The target is a GH-E family nuclease from Neisseria, possibly just one domain of it.

Target sequence: MPDPGRAATALKRPNLRKPIRDSVYDRYIKLPDGSYAEKGNISNIIKPPVHIGHRYGWENRRLIKAADELGMTQSQLNEYVNDPKRTKKLFALQNKAENESHDPRFEKPGRGDLGTIKQDMRNFLNGK

Starting nanobody, numbered sequentially along the chain: QVQLQESGGGLVQAGDSLRLSCTTSGSTSSILATGWFRQAPGEEREFGASILSDGSTYYADSVKGRFTISRDNAKNTVYLQMNSLKAEDTAVYYCAALALDPRNRGKVDFYWGQGTQVTVSS

Predicted starting complex, target first:
């Protein structure tokens, strides 16, 4: 059931805490030219300028929409994105110029769609 | 510059094992990581496994538990042991290395071998 007071206060993009940011970088080899190579796929080279971004299908706009539909508070969403168990699923290094995808295939079950995101958020709220 | 040469490919039956070898030459001390990739007809090249200079290993989910990457530094050779082979493992297998480029100070380049065919009949 939506909370009318909560509906008037839109959820904001959570800030990532330093341990979470560090854990994302730990998945990469820092190269002498400032690029990063993914340890789990060395052909994935991220050229500078580098930042942490949301993985394709797990974009911030999708997370906010899912959290809002589940009635999550800002605090719950903040803790969700800073859950150490979820950093690999949610985040990767990206070149700063990368754009969000609007591909409708991500709205289907099992492909990072809204239903999949909501189920992961329910799992998180239940301690999983 | 780094040169890579694969060997050990061939035709095998489903369930069989194969060991691929990747011999590196040239500026081998500049290698930061070596990996195996594969490409089936009509598909994009897919990461399989890697071994970093510190000995750490990483695998794609599709091969984890069946394939093992290892290295013999004395022979400048990286191996891919492929067990329980399936028809969907049929592909050209490429060795690749991530290495410093001595001609381009501070730059890192990615070097590929010529590939070796693995065909798994069912």
């Amino acid at each position: 059931m939506p909370d009318p007071g909560r509906a008037a206060t839109a959820l904001k993009r959570p800030n990532l805490r330093k341990p979470i940011r560090d854990s994302v970088y730990d998945r990469y080899i820092k190269l002498p030219d400032g690029s990063y190579a993914e340890k789990g796929n060395i052909s994935n080279i991220i050229k500078p300028p580098v930042h942490i971004g949301h993985r394709y299908g797990w974009e911030n706009r999708r997370l906010i929409k899912a959290a809002d539909e589940l009635g999550m508070t800002q605090s719950q969403l903040n803790e969700y994105v800073n859950d150490p168990k979820r950093t690999k699923k949610l985040f990767a290094l990206q070149n700063k110029a990368e754009n969000e995808s609007h591909d409708p295939r991500f709205e289907k079950p099992g492909r990072g769609d809204l239903g999949t995101i909501k189920q992961d958020m329910r799992n998180f709220l239940n301690g999983k | 510059q780094v040169q890579l040469q694969e060997s050990g490919g061939g035709l095998v039956q489903a369930g069989d094992s194969l060991r691929l070898s990747c011999t590196t030459s040239g500026s081998t001390s500049s290698i930061l990581a070596t990996g195996w990739f594969r490409q089936a007809p009509g598909e994009e090249r897919e990461f399989g496994a890697s071994i970093l200079s510190d000995g750490s290993t990483y695998y794609a989910d599709s091969v984890k538990g069946r394939f093992t990457i290892s290295r013999d530094n004395a022979k400048n050779t990286v191996y891919l042991q492929m067990n329980s082979l399936k028809a969907e493992d049929t592909a050209v297998y490429y060795c690749a290395a991530l290495a410093l480029d001595p001609r381009n100070r501070g730059k890192v380049d990615f070097y590929w071998g010529q590939g070796t065919q693995v065909t798994v009949s069912s």

Every structure and outcome here comes from computation, and no affinity has been measured.

Q: How should the Ala33Leu/Gly106Lys mutant rank against the starting nanobody in predicted binding?

A: Below it. In the nanobody's CDR1, Leu33 rests against the target's Ile42, just as alanine does. In CDR3, Gly106 only grazes the target's Pro32 and Asp33, whereas Lys106 forms a backbone-to-backbone hydrogen bond with Asp33. The nanobody's Phe110 also reaches the target's Ile45. These added contacts don't explain the drop. The starting design remains the template, the best design so far, on which the next mutant is built.

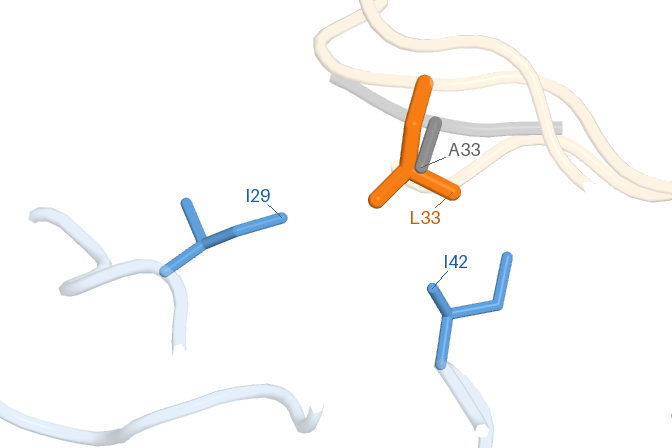
Ala33Leu near the target's Ile29 and Ile42, with the old side chain in gray, the new one in orange and target residues in blue. Here and below, any dashes link polar atoms that lie close in one sampled model; the text follows the consensus of the predictions, so the two can differ.

Q: Predicted gain, loss or no change from Ser50Gly/Tyr58Leu?

A: A large loss. In the template's CDR2, Ser50 sits against the target's Ile42 and Tyr58 against its Lys39. The mutant cannot be placed reliably on the target. Removing serine's side chain and tyrosine's ring may leave too little surface to hold this target loop, though either replacement could be responsible.

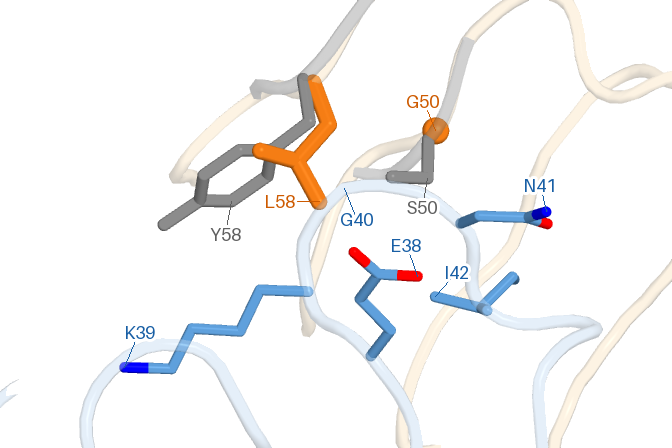
Ser50Gly/Tyr58Leu overlaid on the template's pose, with target residues Glu38 through Ile42.

Q: Would Tyr58Phe/Lys107Thr be a gain or a loss for predicted binding?

A: Neither one, so the template stays. Phe58 keeps tyrosine's contact with the target's Lys39 and also meets Gly40. In CDR3, Thr107 gives up lysine's faint touch on the target's Asp33. The hydroxyl at position 58 looks dispensable, plausibly because the ring is what lies against the greasy stem of Lys39.

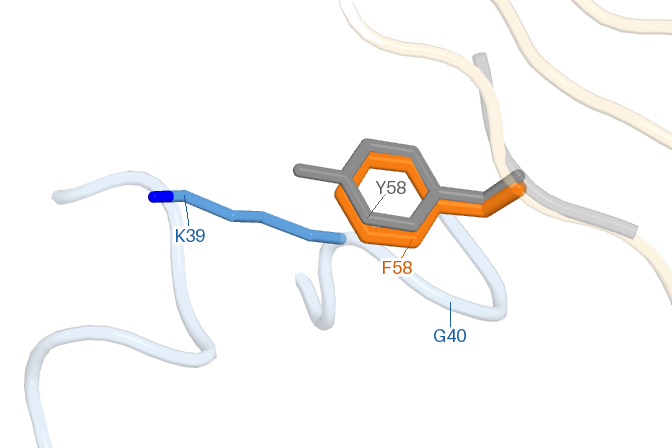
Tyr58Phe beside the target's Lys39 and Gly40.

Q: Where should Asp101Asn/Val108Ser rank against the template in predicted binding?

A: Above it, and this mutant becomes the template. Both replacements are in CDR3. Position 101 has no consistent contact with the target before or after. Val108 leans on the target's Leu31 and Asp33, while the smaller Ser108 just brushes Leu31, and the nanobody's Leu98 loosens from Leu31 too. Thinner contacts don't account for a gain. Shedding a negative charge or a greasy group near the target's acidic Asp33 might help, but neither replacement is tested alone.

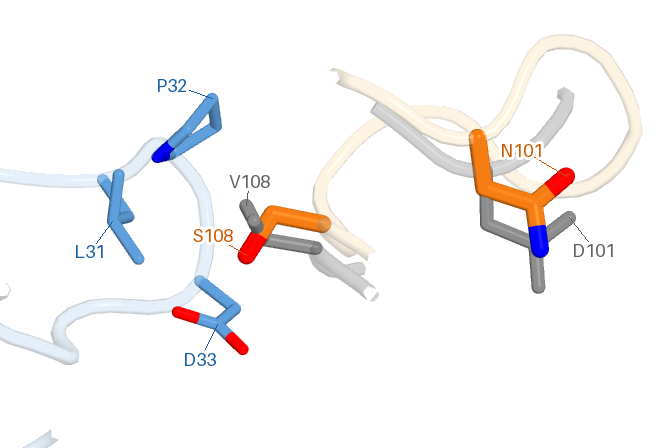
Asp101Asn/Val108Ser with the target's Leu31, Pro32 and Asp33.

Q: Gain, loss or no change in predicted binding from Leu52Phe/Tyr58Arg?

A: A steep loss. In the template's CDR2, Leu52 lies against the target's Ile29 and Lys39, and Tyr58 covers Lys39 and Gly40. No trustworthy binding mode emerges for the mutant. Phenylalanine may be too bulky at 52, and arginine at 58 would trade a ring for a positive charge beside the already positive Lys39.

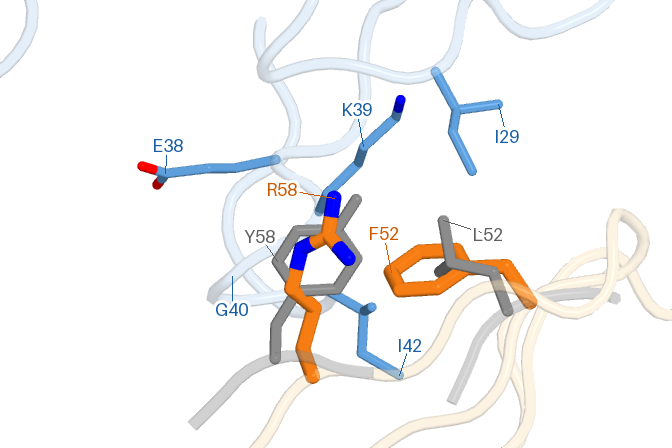
Leu52Phe/Tyr58Arg near the target's Ile29, Lys39, Gly40 and Ile42.

Q: Would Leu98Asn/Gly106Tyr be expected to help or hurt binding?

A: It is predicted to hurt badly. Leu98, in CDR3, lightly touches a hydrophobic patch formed by the target's Ile29, Leu31, Ala37 and Ile45, while Gly106 skims the target's Pro32 and Asp33. The mutant's position on the target is uncertain. A polar amide may suit that patch poorly, or tyrosine may not fit where glycine sits.

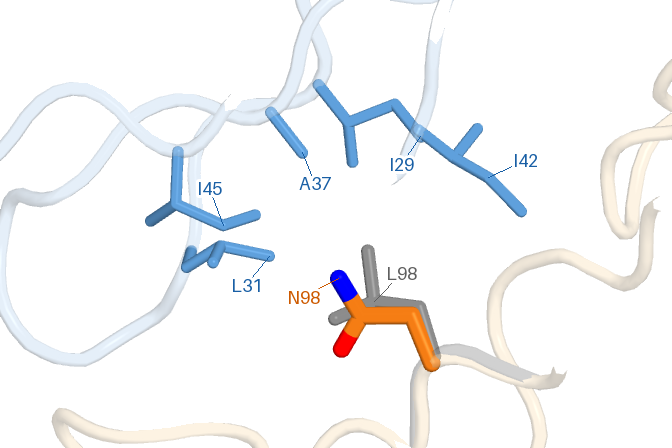
Leu98Asn overlaid on the template's pose, with the target's Ile29, Leu31, Ala37, Ile42 and Ile45.

Q: How should Ser30Gly/Gly106Ser compare with the template in predicted binding?

A: It ranks higher and takes over as the template. Position 30, in CDR1, makes no lasting target contact as either residue. Ser106 grazes the target's Pro32 and Asp33 much as glycine does, and the nanobody's Phe110 now reaches the target's Ile45. That contact also appears with Ala33Leu/Gly106Lys, so it is no guarantee of a gain. Adding a glycine to one loop and removing one from another may let them settle more favorably.

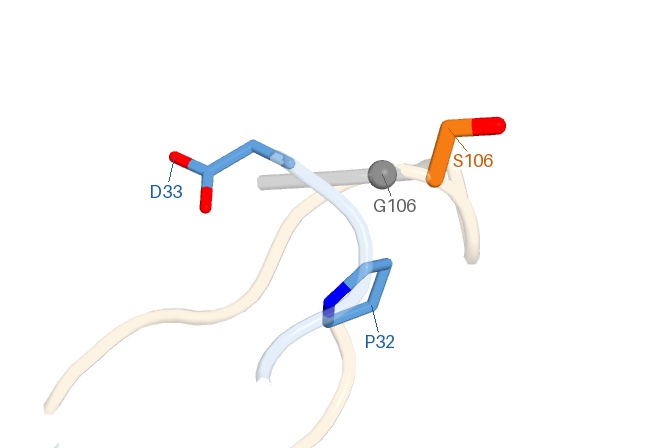
Gly106Ser beside the target's Pro32 and Asp33.

Q: Predicted gain, loss or no change from Ala33Phe/Phe110Leu?

A: A large loss, with no dependable model of the complex. In the template, both residues meet the target's Ile42, and Phe110, in CDR3, also spans the target's Ser43 and Ile45. A ring at 33 could crowd Ile42, while leucine at 110 may be unable to cover the same breadth of loop.

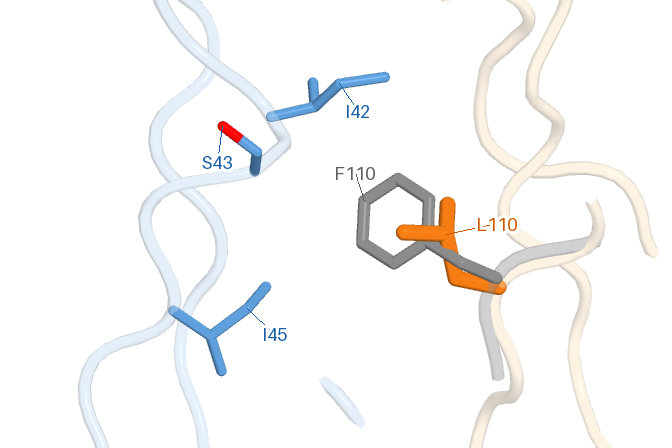
Phe110Leu overlaid on the template's pose, with the target's Ile42, Ser43 and Ile45.

Q: Would Gly35Ser/Arg105Lys be a gain or a loss for predicted binding?

A: A heavy loss. In CDR3, lysine at 105 brushes the target's Pro32 just as arginine does. The visible change is in CDR1, where Gly35 hardly meets the target's Ile42 but Ser35 presses against it. Meanwhile the nanobody's Ser50 and framework Phe37 both lose hold of Ile42. Glycine's lack of a side chain probably leaves room for Ile42 to nestle among those neighbors.

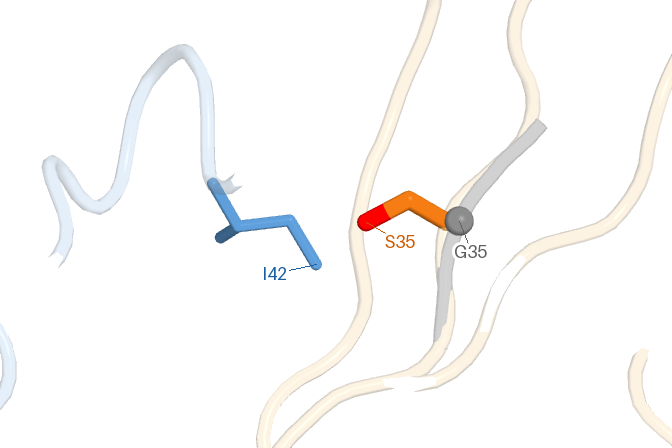
Gly35Ser next to the target's Ile42.

Q: Where should Tyr58Val/Leu98Val rank against the template in predicted binding?

A: Far below it, and the mutant finds no convincing placement. The template's Tyr58 covers the target's Lys39 and Gly40, and its Leu98 just reaches the target's Ile29, Leu31 and Ala37. Valine is hydrophobic but short and branched close to the backbone, so it may fall short at either site.

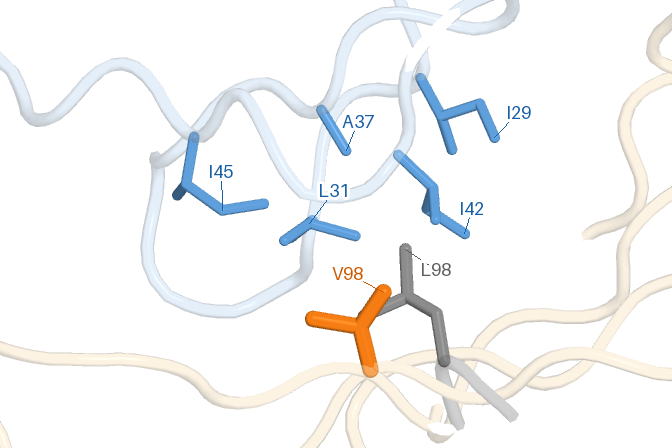
Leu98Val near the target's Ile29, Leu31, Ala37, Ile42 and Ile45.

Q: Gain, loss or no change in predicted binding from Leu98Tyr/Phe110Tyr?

A: A large loss, and the nanobody shifts on the target. Where Leu98 makes only glancing contacts, Tyr98 lies against the target's Leu31, Ile45 and Lys47 and hydrogen-bonds to its Asp33. Tyr110 keeps the target's Ile42 and Ile45, drops Ser43 and bonds to the Ile42 backbone. The nanobody's Leu32 picks up the target's Pro32 and Asp33.

However, the nanobody's Ala33 and Ser50 both come away from Ile42, and Ser50 switches its hydrogen bond from the backbone of the target's Lys39 to that of Gly40. The new contacts seem a poor exchange for the original fit around Ile42.

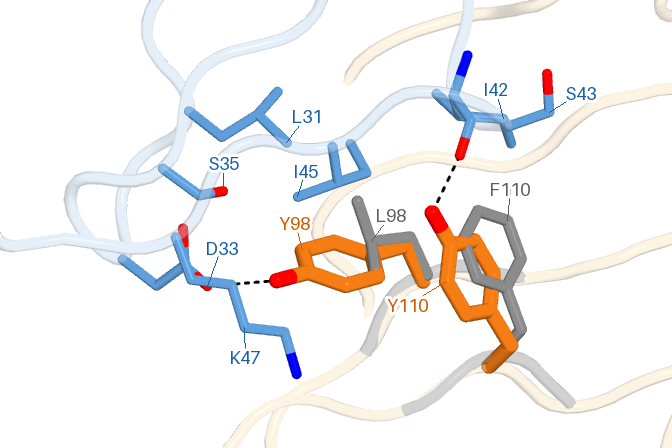
Leu98Tyr/Phe110Tyr, with the template overlaid on the new pose, near the target's Leu31, Asp33, Ile42, Ile45 and Lys47.

Q: Would Gly35Asp/Ser106Gly be expected to help or hurt binding?

A: It is predicted to hurt a great deal. Unlike glycine, Asp35 pushes up against the target's Ile42 and hydrogen-bonds to its backbone. The nanobody's Leu98 also gains Ile42, while the restored Gly106 brushes only the target's Pro32. As with Ser35, the nanobody's Phe37 and Ser50 lose Ile42, and here Ser50 also loses its bond to the target's Lys39 backbone. The repeated pattern suggests that a side chain at 35 gets in the way.

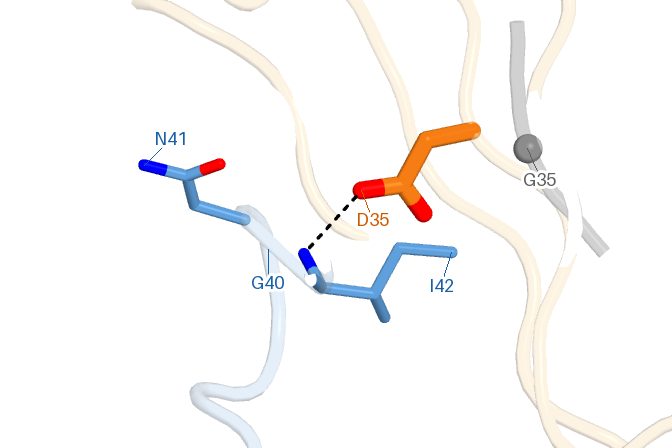
Gly35Asp beside the target's Gly40, Asn41 and Ile42.

Q: How should Ala33Thr/Ser108Asn rank against the template in predicted binding?

A: Far below it. The template's Ala33 sits against the target's Ile42, and Ser108 skims the target's Leu31 and Pro32. Both replacements add bulk, and the mutant cannot be positioned with confidence. Threonine joins leucine and phenylalanine in faring poorly at 33, which hints at tight space, although each comes with a second replacement.

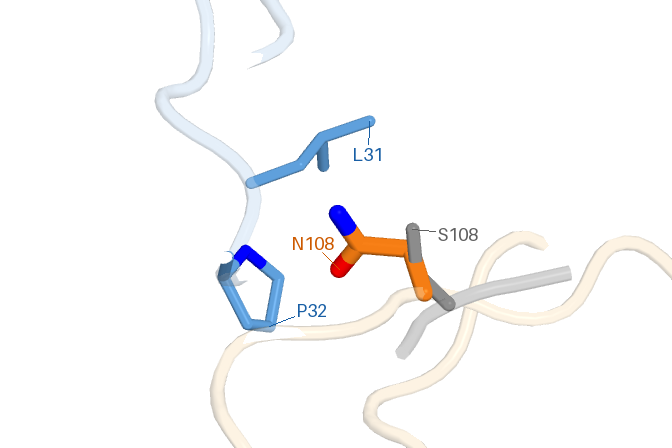
Ser108Asn overlaid on the template's pose, with the target's Leu31 and Pro32.

Q: Predicted gain, loss or no change from Ser108Leu/Phe110Glu?

A: A severe loss, with no reliable binding mode. Leucine adds bulk where Ser108 lightly meets the target's Leu31 and Pro32. Glutamate removes the ring covering the target's Ile42, Ser43 and Ile45. A charge against two isoleucines is the likelier problem, though the pair cannot be separated.

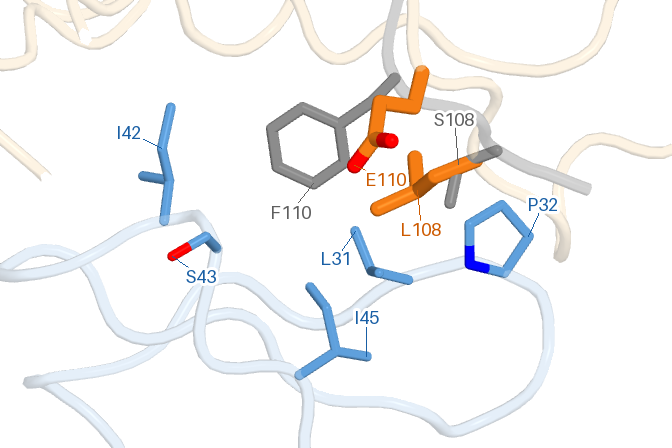
Ser108Leu/Phe110Glu overlaid on the template's pose, with the target's Leu31, Pro32, Ile42, Ser43 and Ile45.

Q: Would Thr34Pro/Leu98Pro be a gain or a loss for predicted binding?

A: A large loss, and the mutant has no well-defined seat on the target. In the template, Thr34 of CDR1 grazes the target's Ile42, and Leu98 grazes the target's Ile29, Leu31 and Ala37. Proline restricts the backbone and cannot donate a backbone hydrogen bond, so the damage may be to the shape of the nanobody itself.

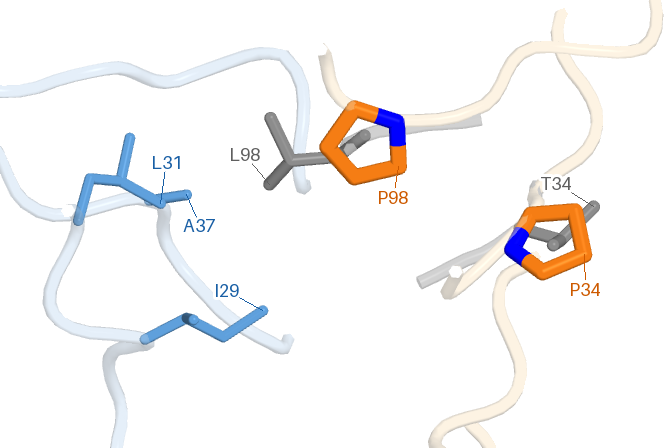
Thr34Pro/Leu98Pro overlaid on the template's pose, with the target's Ile29, Leu31 and Ala37.

Q: Where should Leu52Gln/Phe110Tyr rank against the template in predicted binding?

A: Far below it. Gln52 keeps leucine's contact with the target's Lys39 but loses the target's Ile29. Tyr110 retains all of phenylalanine's partners and again hydrogen-bonds to the backbone of the target's Ile42. Losing the hydrophobic contact at 52 could be the cost, but both mutants carrying Tyr110 fare badly, so its hydroxyl is also suspect.

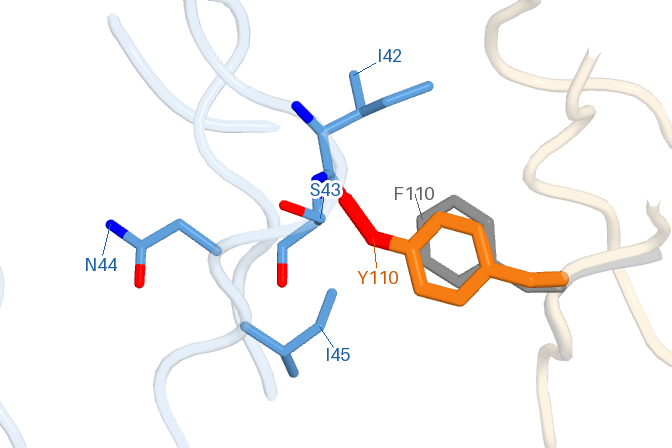
Phe110Tyr beside the target's Ile42, Ser43, Asn44 and Ile45.

Q: Gain, loss or no change in predicted binding from Leu52Val/Leu100Met?

A: Essentially no change, and the template stays. Val52 keeps both of leucine's partners, the target's Ile29 and Lys39. In CDR3, Met100 rests on the target's Pro32 as Leu100 does. Both sites appear to accept a similar aliphatic side chain.

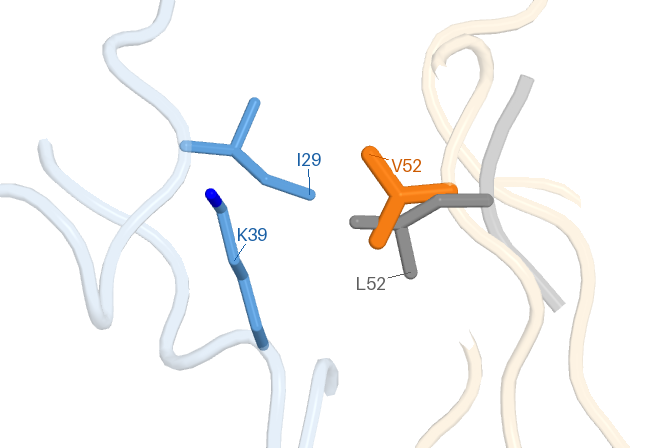
Leu52Val with the target's Ile29 and Lys39.

The best design overall carries Ser30Gly/Asp101Asn/Gly106Ser/Val108Ser. It is predicted to bind far better than the starting nanobody, with moderate confidence in the modelled interface.

Final sequence: QVQLQESGGGLVQAGDSLRLSCTTSGSTSGILATGWFRQAPGEEREFGASILSDGSTYYADSVKGRFTISRDNAKNTVYLQMNSLKAEDTAVYYCAALALNPRNRSKSDFYWGQGTQVTVSS

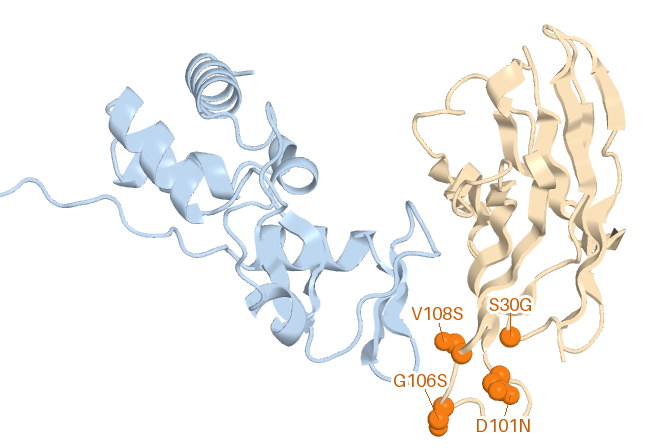
The final complex, with the target in pale blue, the nanobody in pale orange and side chains that differ from the start as orange spheres.

So what does this target want? The predictions favor a snug, mostly hydrophobic cradle for its Ile42, built from the nanobody's Ala33, Phe37, Phe47, Ser50 and Phe110. They favor alanine at 33, glycine at 35 to leave room, and serine at 50 to bond with the target's Lys39 backbone. Phenylalanine at 110 extends the cover to the target's Ser43 and Ile45.

Around that core, the nanobody does best with tyrosine or phenylalanine at 58 over the target's Lys39 and Gly40, leucine or valine at 52 against the target's Ile29, and leucine or methionine at 100 on the target's Pro32. Leu98 is worth keeping despite its light contacts. The gains come at the margins, with serines at 106 and 108 alongside Gly30 and Asn101.

Because the replacements come in pairs, these preferences are inferences. Still, the predictions argue against extra bulk or charge around the target's Ile42, prolines at the bases of the nanobody's CDRs, and new hydrogen bonds that come at the expense of the existing fit.